A minibinder against a PAS domain from Burkholderiales

The binder covers a largely nonpolar surface of a PAS domain-containing protein from Burkholderiales, made up of a helical stretch, the face of a β-sheet and the loops at its rim. The binder is a helical protein of 92 residues. All structures and effects described here come from computation, and none has been measured.

Target sequence: MAPVDSEDSDPGLARELDLMMQFLHLAPVGLLRVDRAGTIVLMNPTAAQLLALLGLGREAPGRLPNLFDLTDRVAPDIRTLVSLFNDDSGVVLDKYRVLLDKADAGGRPAGAPIALGITALRLPADPDSLMVVVTDESSTVRLQRLQSQWLR

Starting binder sequence: SSRVERIKDALFRPARAAVDHFRATGRSPEEPELVERLAPIVDRFLDRYADRDPRLFETVAGFAFLAFAALGGPDNSDASREFLRLLAEDRR

Binder helix 2 lies along the target's helical stretch, helix 3 crosses the sheet, and helix 4 reaches the rim near target V91 and P124. Every mutation is in the binder. Each mutant is built on and compared with the current lead, which is at first the starting design.

Mutant 1. L34F and I41R alter helix 2, where L34 rests on target P28 and I41 on target L19. Predicted affinity moves upward, and this mutant becomes the current lead. F34 spreads across target L26, A27 and P28, while R41 and the neighbouring binder R37 lie against target F23. The broader ring probably covers the end of the target helix more fully, and arginine suits an aromatic partner, though the two effects cannot be separated.

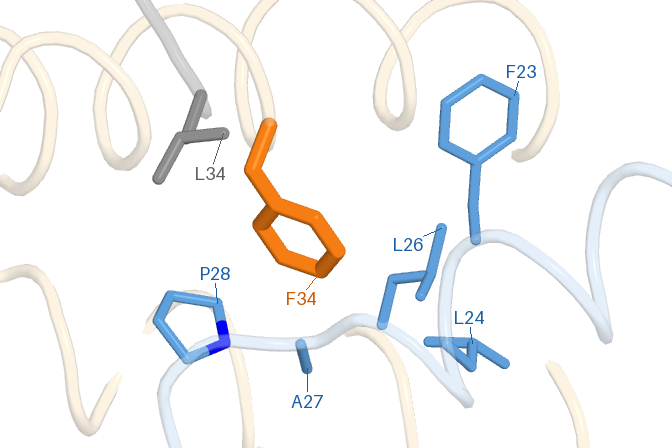
L34F beside target F23, L26, A27 and P28, with the old side chain gray, the new one orange and target residues blue. Dashes in these pictures mark polar contacts in a single prediction; the discussion ignores those that don't recur across predictions.

Mutant 2. D75E lengthens a loop residue that grazes target K95, and R81A shortens a helix 4 residue that grazes target V91. Predicted binding is preserved, and the current lead stays. Both contacts remain marginal, and binder P74 loses its backbone hydrogen bond to target K95. These side chains apparently contribute little.

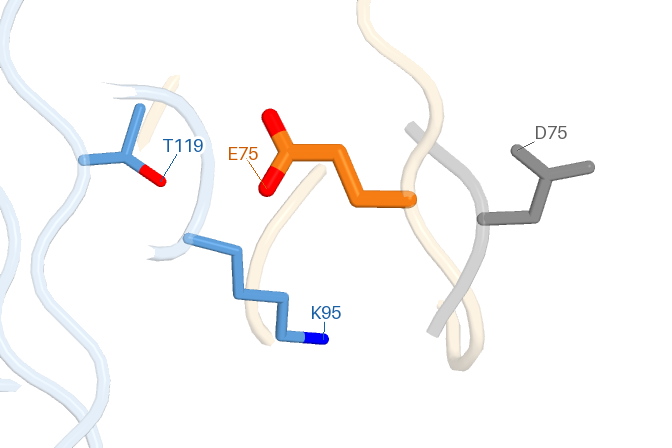
D75E with target K95 and T119.

Mutant 3. A64S and L66V fall in helix 3. A64 only brushes target L24, whereas L66 sits on the sheet against target L121, M131, V132 and V133. Binding is predicted to be far worse, and the pair is dropped. S64 has no stable partner, and V66 no longer reaches target V132. Valine is shorter and less favourable in a helix, so it may fit this site poorly, although the serine could share the cost.

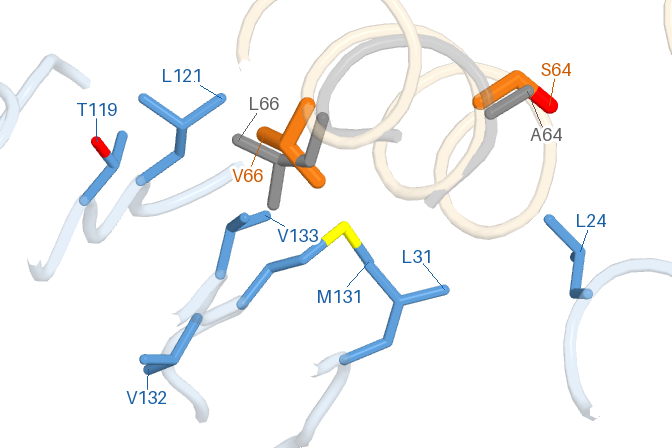
L66V and A64S with target L24, L121, M131, V132 and V133.

Mutant 4. F34L removes the ring lying on target L26, A27 and P28. E58L replaces a helix 3 glutamate that runs along target L123, P124 and A125 and hydrogen bonds to the A125 backbone. Here the pair lowers predicted binding sharply and is discarded. L34 keeps only target P28, and L58 only target A125. Leucine's side chain cannot hydrogen bond, so the grip probably weakens at both edges of the interface.

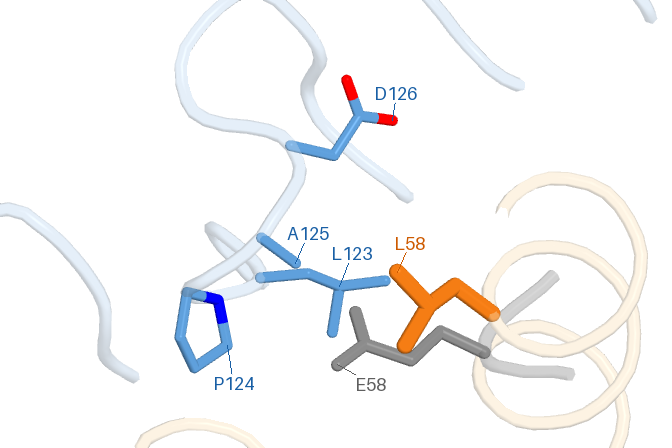
E58L beside target L123, P124, A125 and D126.

Mutant 5. P54Y and F65M change helix 3, where P54 is just within reach of target A125 and F65 leans on target L121. The prediction is no real change in affinity, so neither is kept. Y54 settles on target A125, while M65 finds no lasting contact. Either the gain offsets the loss or neither position matters much.

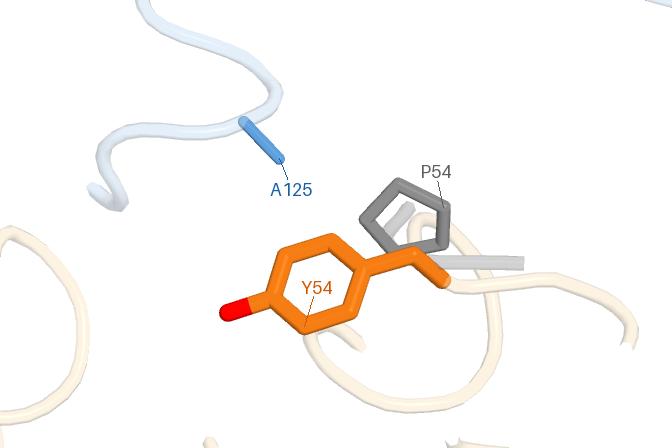
P54Y with target A125.

Mutant 6. L66W enlarges the leucine on target L121 and M131 to V133, and A67Q enlarges an alanine that skims target V29 and L31. Computed binding shows a large decrease, and the current lead stands. The binder no longer adopts a reliable bound position, so no new contacts can be trusted. A plausible cause is too much bulk between helix 3 and the sheet.

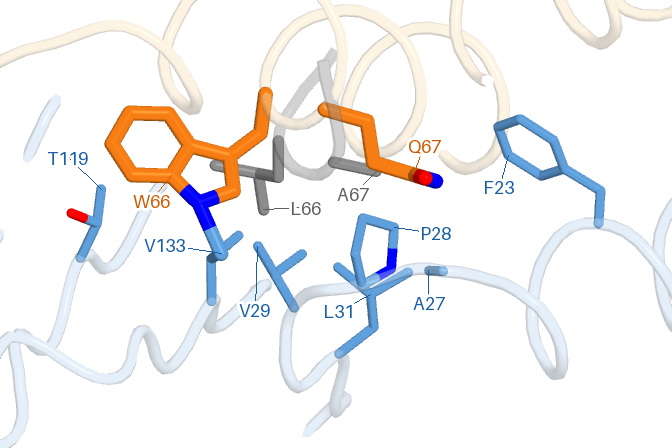
L66W and A67Q with target V29, L31, T119 and V133.

Mutant 7. A67S and A70V replace helix 3 alanines: A67 lightly meets target V29 and L31, and A70 rests on target V29. Predicted affinity falls, and both are set aside. S67 makes only glancing contacts, and V70 lies on target V133 and T135 instead of V29. A hydroxyl in nonpolar surroundings may be costly, as may a branched side chain that shifts the fit.

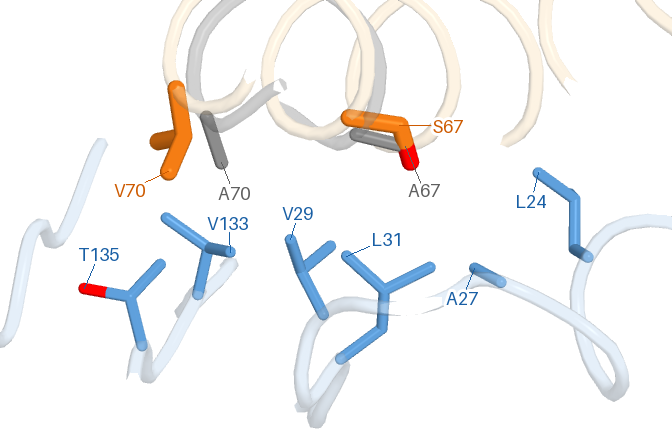
A70V and A67S with target V29, L31, V133 and T135.

Mutant 8. F63I replaces the helix 3 ring nestled among target L24, L31, L32, L42 and M131, and L66M replaces the leucine on the adjoining strands. Modelled binding is severely impaired, and the current lead is retained. I63 keeps only target L24 and M131, while M66 has the same partners as leucine. This points to an underfilled pocket at position 63, without excluding a cost from the flexible methionine.

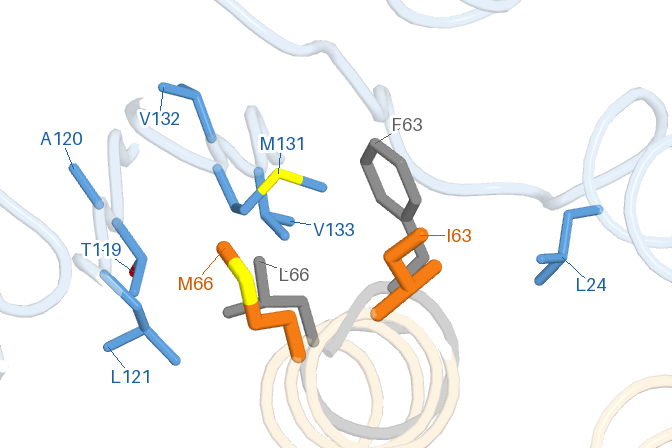
L66M and F63I with target L24, L121, M131, V132 and V133.

Mutant 9. R55E reverses the charge of a helix 3 residue that touches target A125 and forms a salt bridge with target D126. L66A trims the leucine over target L121 and M131 to V133. The mutant is predicted to bind much worse and is not carried forward. E55 has no settled contact, and A66 scarcely reaches the sheet. Lost charge pairing and lost nonpolar burial could each contribute.

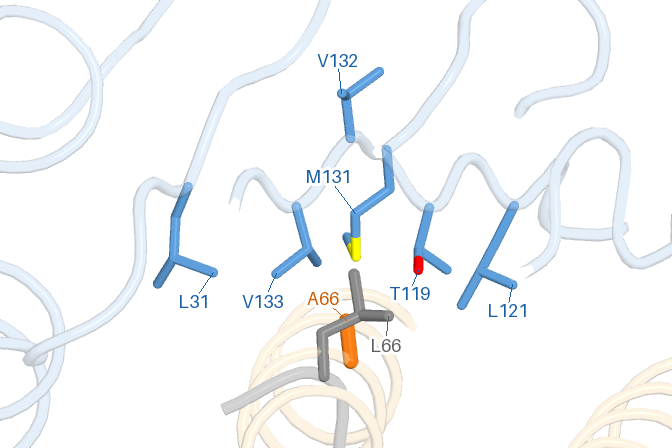
L66A over target L121, M131, V132 and V133.

Mutant 10. Y49W enlarges a helix 2 ring on target L13, and E58L removes the glutamate bonded to the backbone of target A125. Together they lower predicted binding, and neither is adopted. W49 still meets target L13, but L58 makes only faint contact with target L123 to A125. Both mutants carrying E58L lose ground, which suggests that this loop prefers a hydrogen-bonding partner.

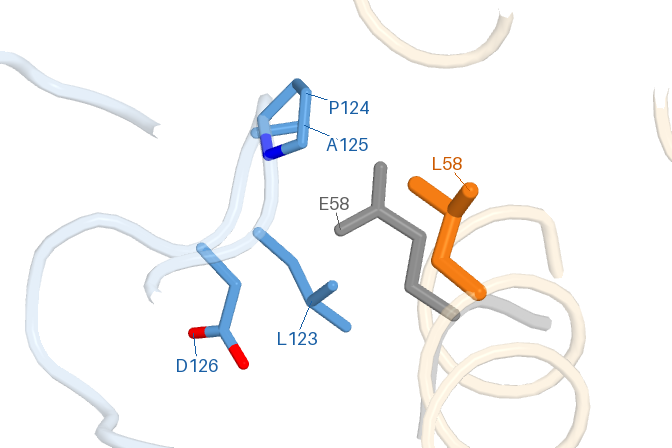
E58L facing the target loop from L123 to D126.

Mutant 11. V60Y replaces a helix 3 valine on target M20, and F63I replaces the ring in the pocket around target L24 and L31. A large loss of affinity is predicted, leaving the current lead unchanged. Y60 reaches target L17, M20 and M21, but I63 loses target L32 and L42. The wider reach of tyrosine apparently does not make up for the poorly filled pocket, and may itself crowd the target helix.

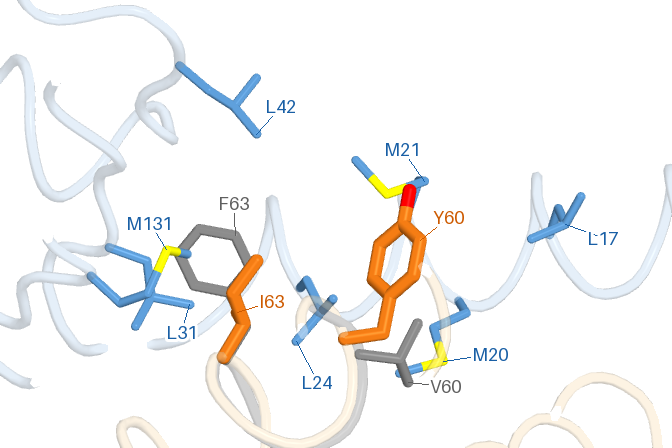
F63I and V60Y with target L17, M20, M21, L24, L31 and L42.

Mutant 12. R41I removes the arginine on target F23, and G62R adds a long side chain where helix 3 passes close to target L123 and M131. Computed binding drops steeply, and the pair is rejected. No dependable bound arrangement emerges. Since the starting design docks with I41, crowding by R62 is the likelier cause.

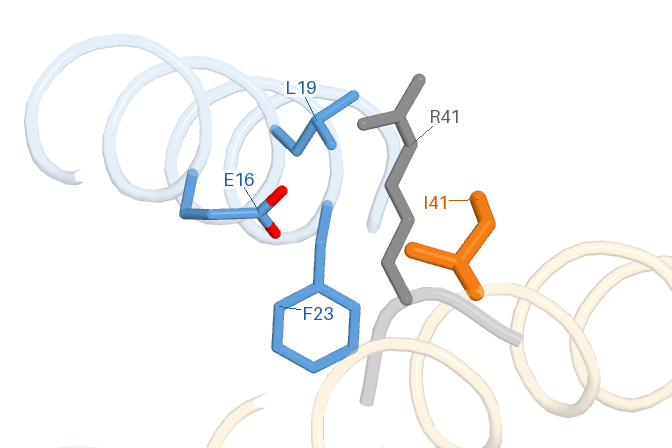
R41I with target E16, L19 and F23.

Mutant 13. S80Q and A88R lengthen helix 4 residues. S80 is at the edge of contact with target V91 and L121, as is A88 with target S89 and P124. Predicted affinity rises, and this mutant becomes the current lead. Q80 hydrogen bonds to target D94, while R88 bonds to both the side chain and the backbone of target S89 and lies against target P124. The longer side chains seem to reach polar groups that the short ones miss, though their separate shares are unknown.

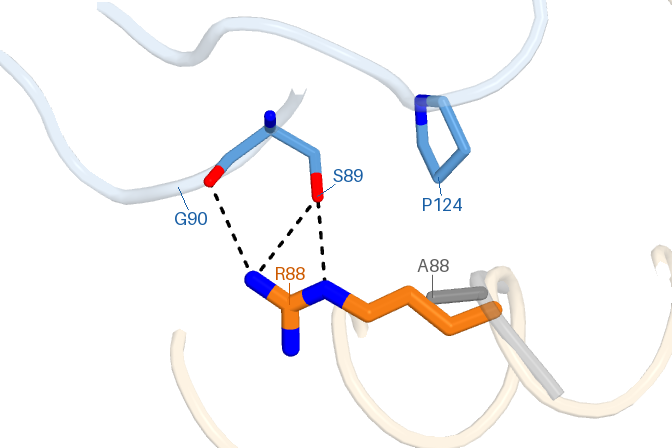
A88R with target S89, G90 and P124.

Mutant 14. G62A and A67V add a little bulk to helix 3, where G62 grazes target L123 and M131 and A67 rests on target L31. Modelled binding is heavily impaired, and both are dropped. A62 presses on target L123 and M131, V67 meets target A27 and L31, and binder R55 ends up near the like-charged target R33. The added contacts do not explain the loss, but the extra atoms may prop the helix out of its preferred position.

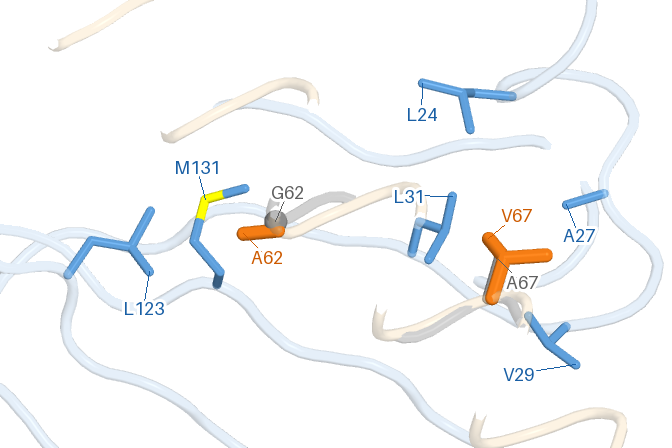
A67V and G62A with target A27, L31, L123 and M131.

Mutant 15. F63M replaces the ring that spans from target L24 to the sheet, and A70G strips a methyl group near target V29, V133 and T135. Binding is predicted to be worse, so the current lead stays. M63 touches target M21, L24 and M131 but gives up L31, L32 and L42, and binder T59 loses its hydrogen bond to target R33. Methionine seems to fill the pocket incompletely, and glycine, whose contacts stay faint, may loosen the helix.

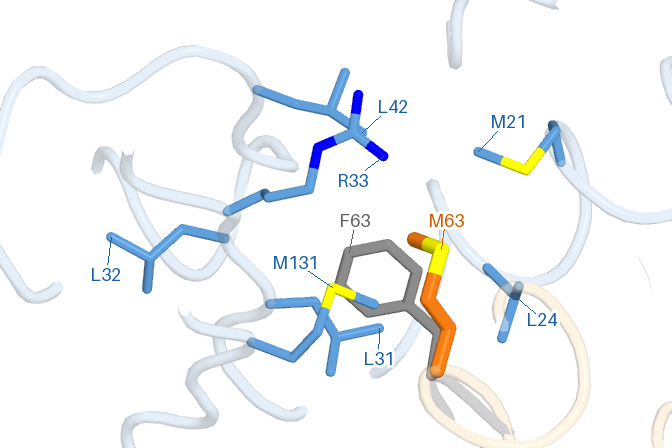
F63M with target M21, L24, L31, L32, R33, L42 and M131.

Mutant 16. R48Y changes a helix 2 residue with no stable target partner, and G73K a loop residue that brushes target K95. Here predicted binding holds steady, and neither is kept. Y48 lands on target L13 as binder Y49 leaves it, and K73 remains peripheral. One ring appears simply to stand in for the other.

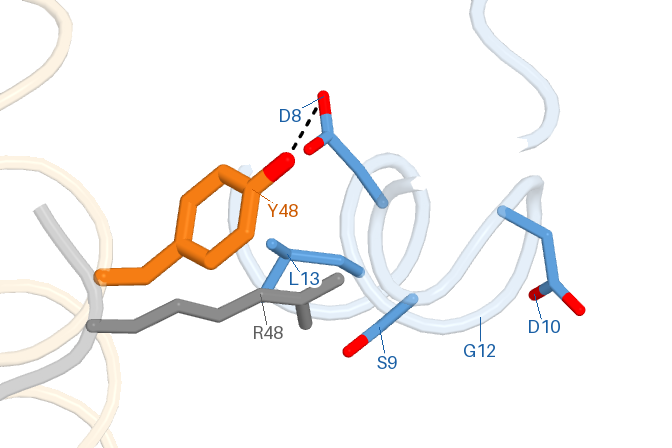
R48Y with target D10, G12 and L13.

The best design is mutant 13, which carries L34F, I41R, S80Q and A88R. It is predicted to bind better than the starting design, and its interface is modelled with confidence.

Final binder sequence: SSRVERIKDALFRPARAAVDHFRATGRSPEEPEFVERLAPRVDRFLDRYADRDPRLFETVAGFAFLAFAALGGPDNSDAQREFLRLLREDRR

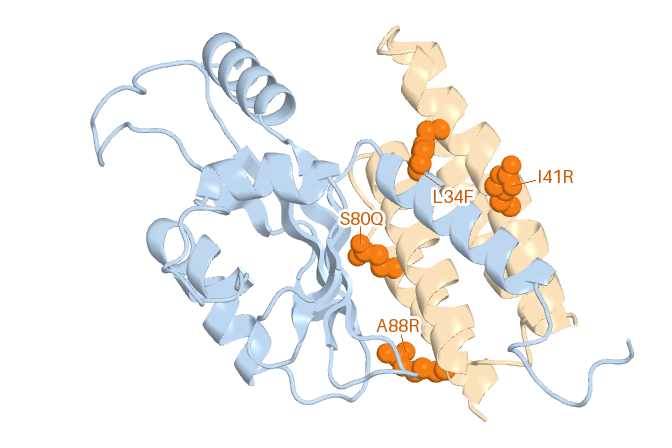
The final complex, with the target pale blue, the binder pale orange and the side chains that differ from the start as orange spheres.

What this target wants from a binder is inferred from paired mutations, so no single position is proven. At the centre, the predictions favour a closely fitting helix 3: an aromatic F63 in the pocket formed by target L24, L31, L32, L42 and M131, leucine at 66 on the sheet, glycine at 62, and alanine at 67 and 70. They also favour keeping binder E58, which hydrogen bonds to the backbone of target A125.

The predicted gains come at the edges, from an aromatic at 34 over target L26 to P28 together with arginine at 41 on target F23, and from long hydrogen bond donors at 80 and 88 facing target D94 and S89. Binder positions 48, 54, 65, 73, 75 and 81 appear tolerant of the changes tried. The predictions argue against losing the ring at 63, replacing L66, putting a nonpolar side chain at 58, or adding bulk at 62 and 67, where helix 3 appears to have little room.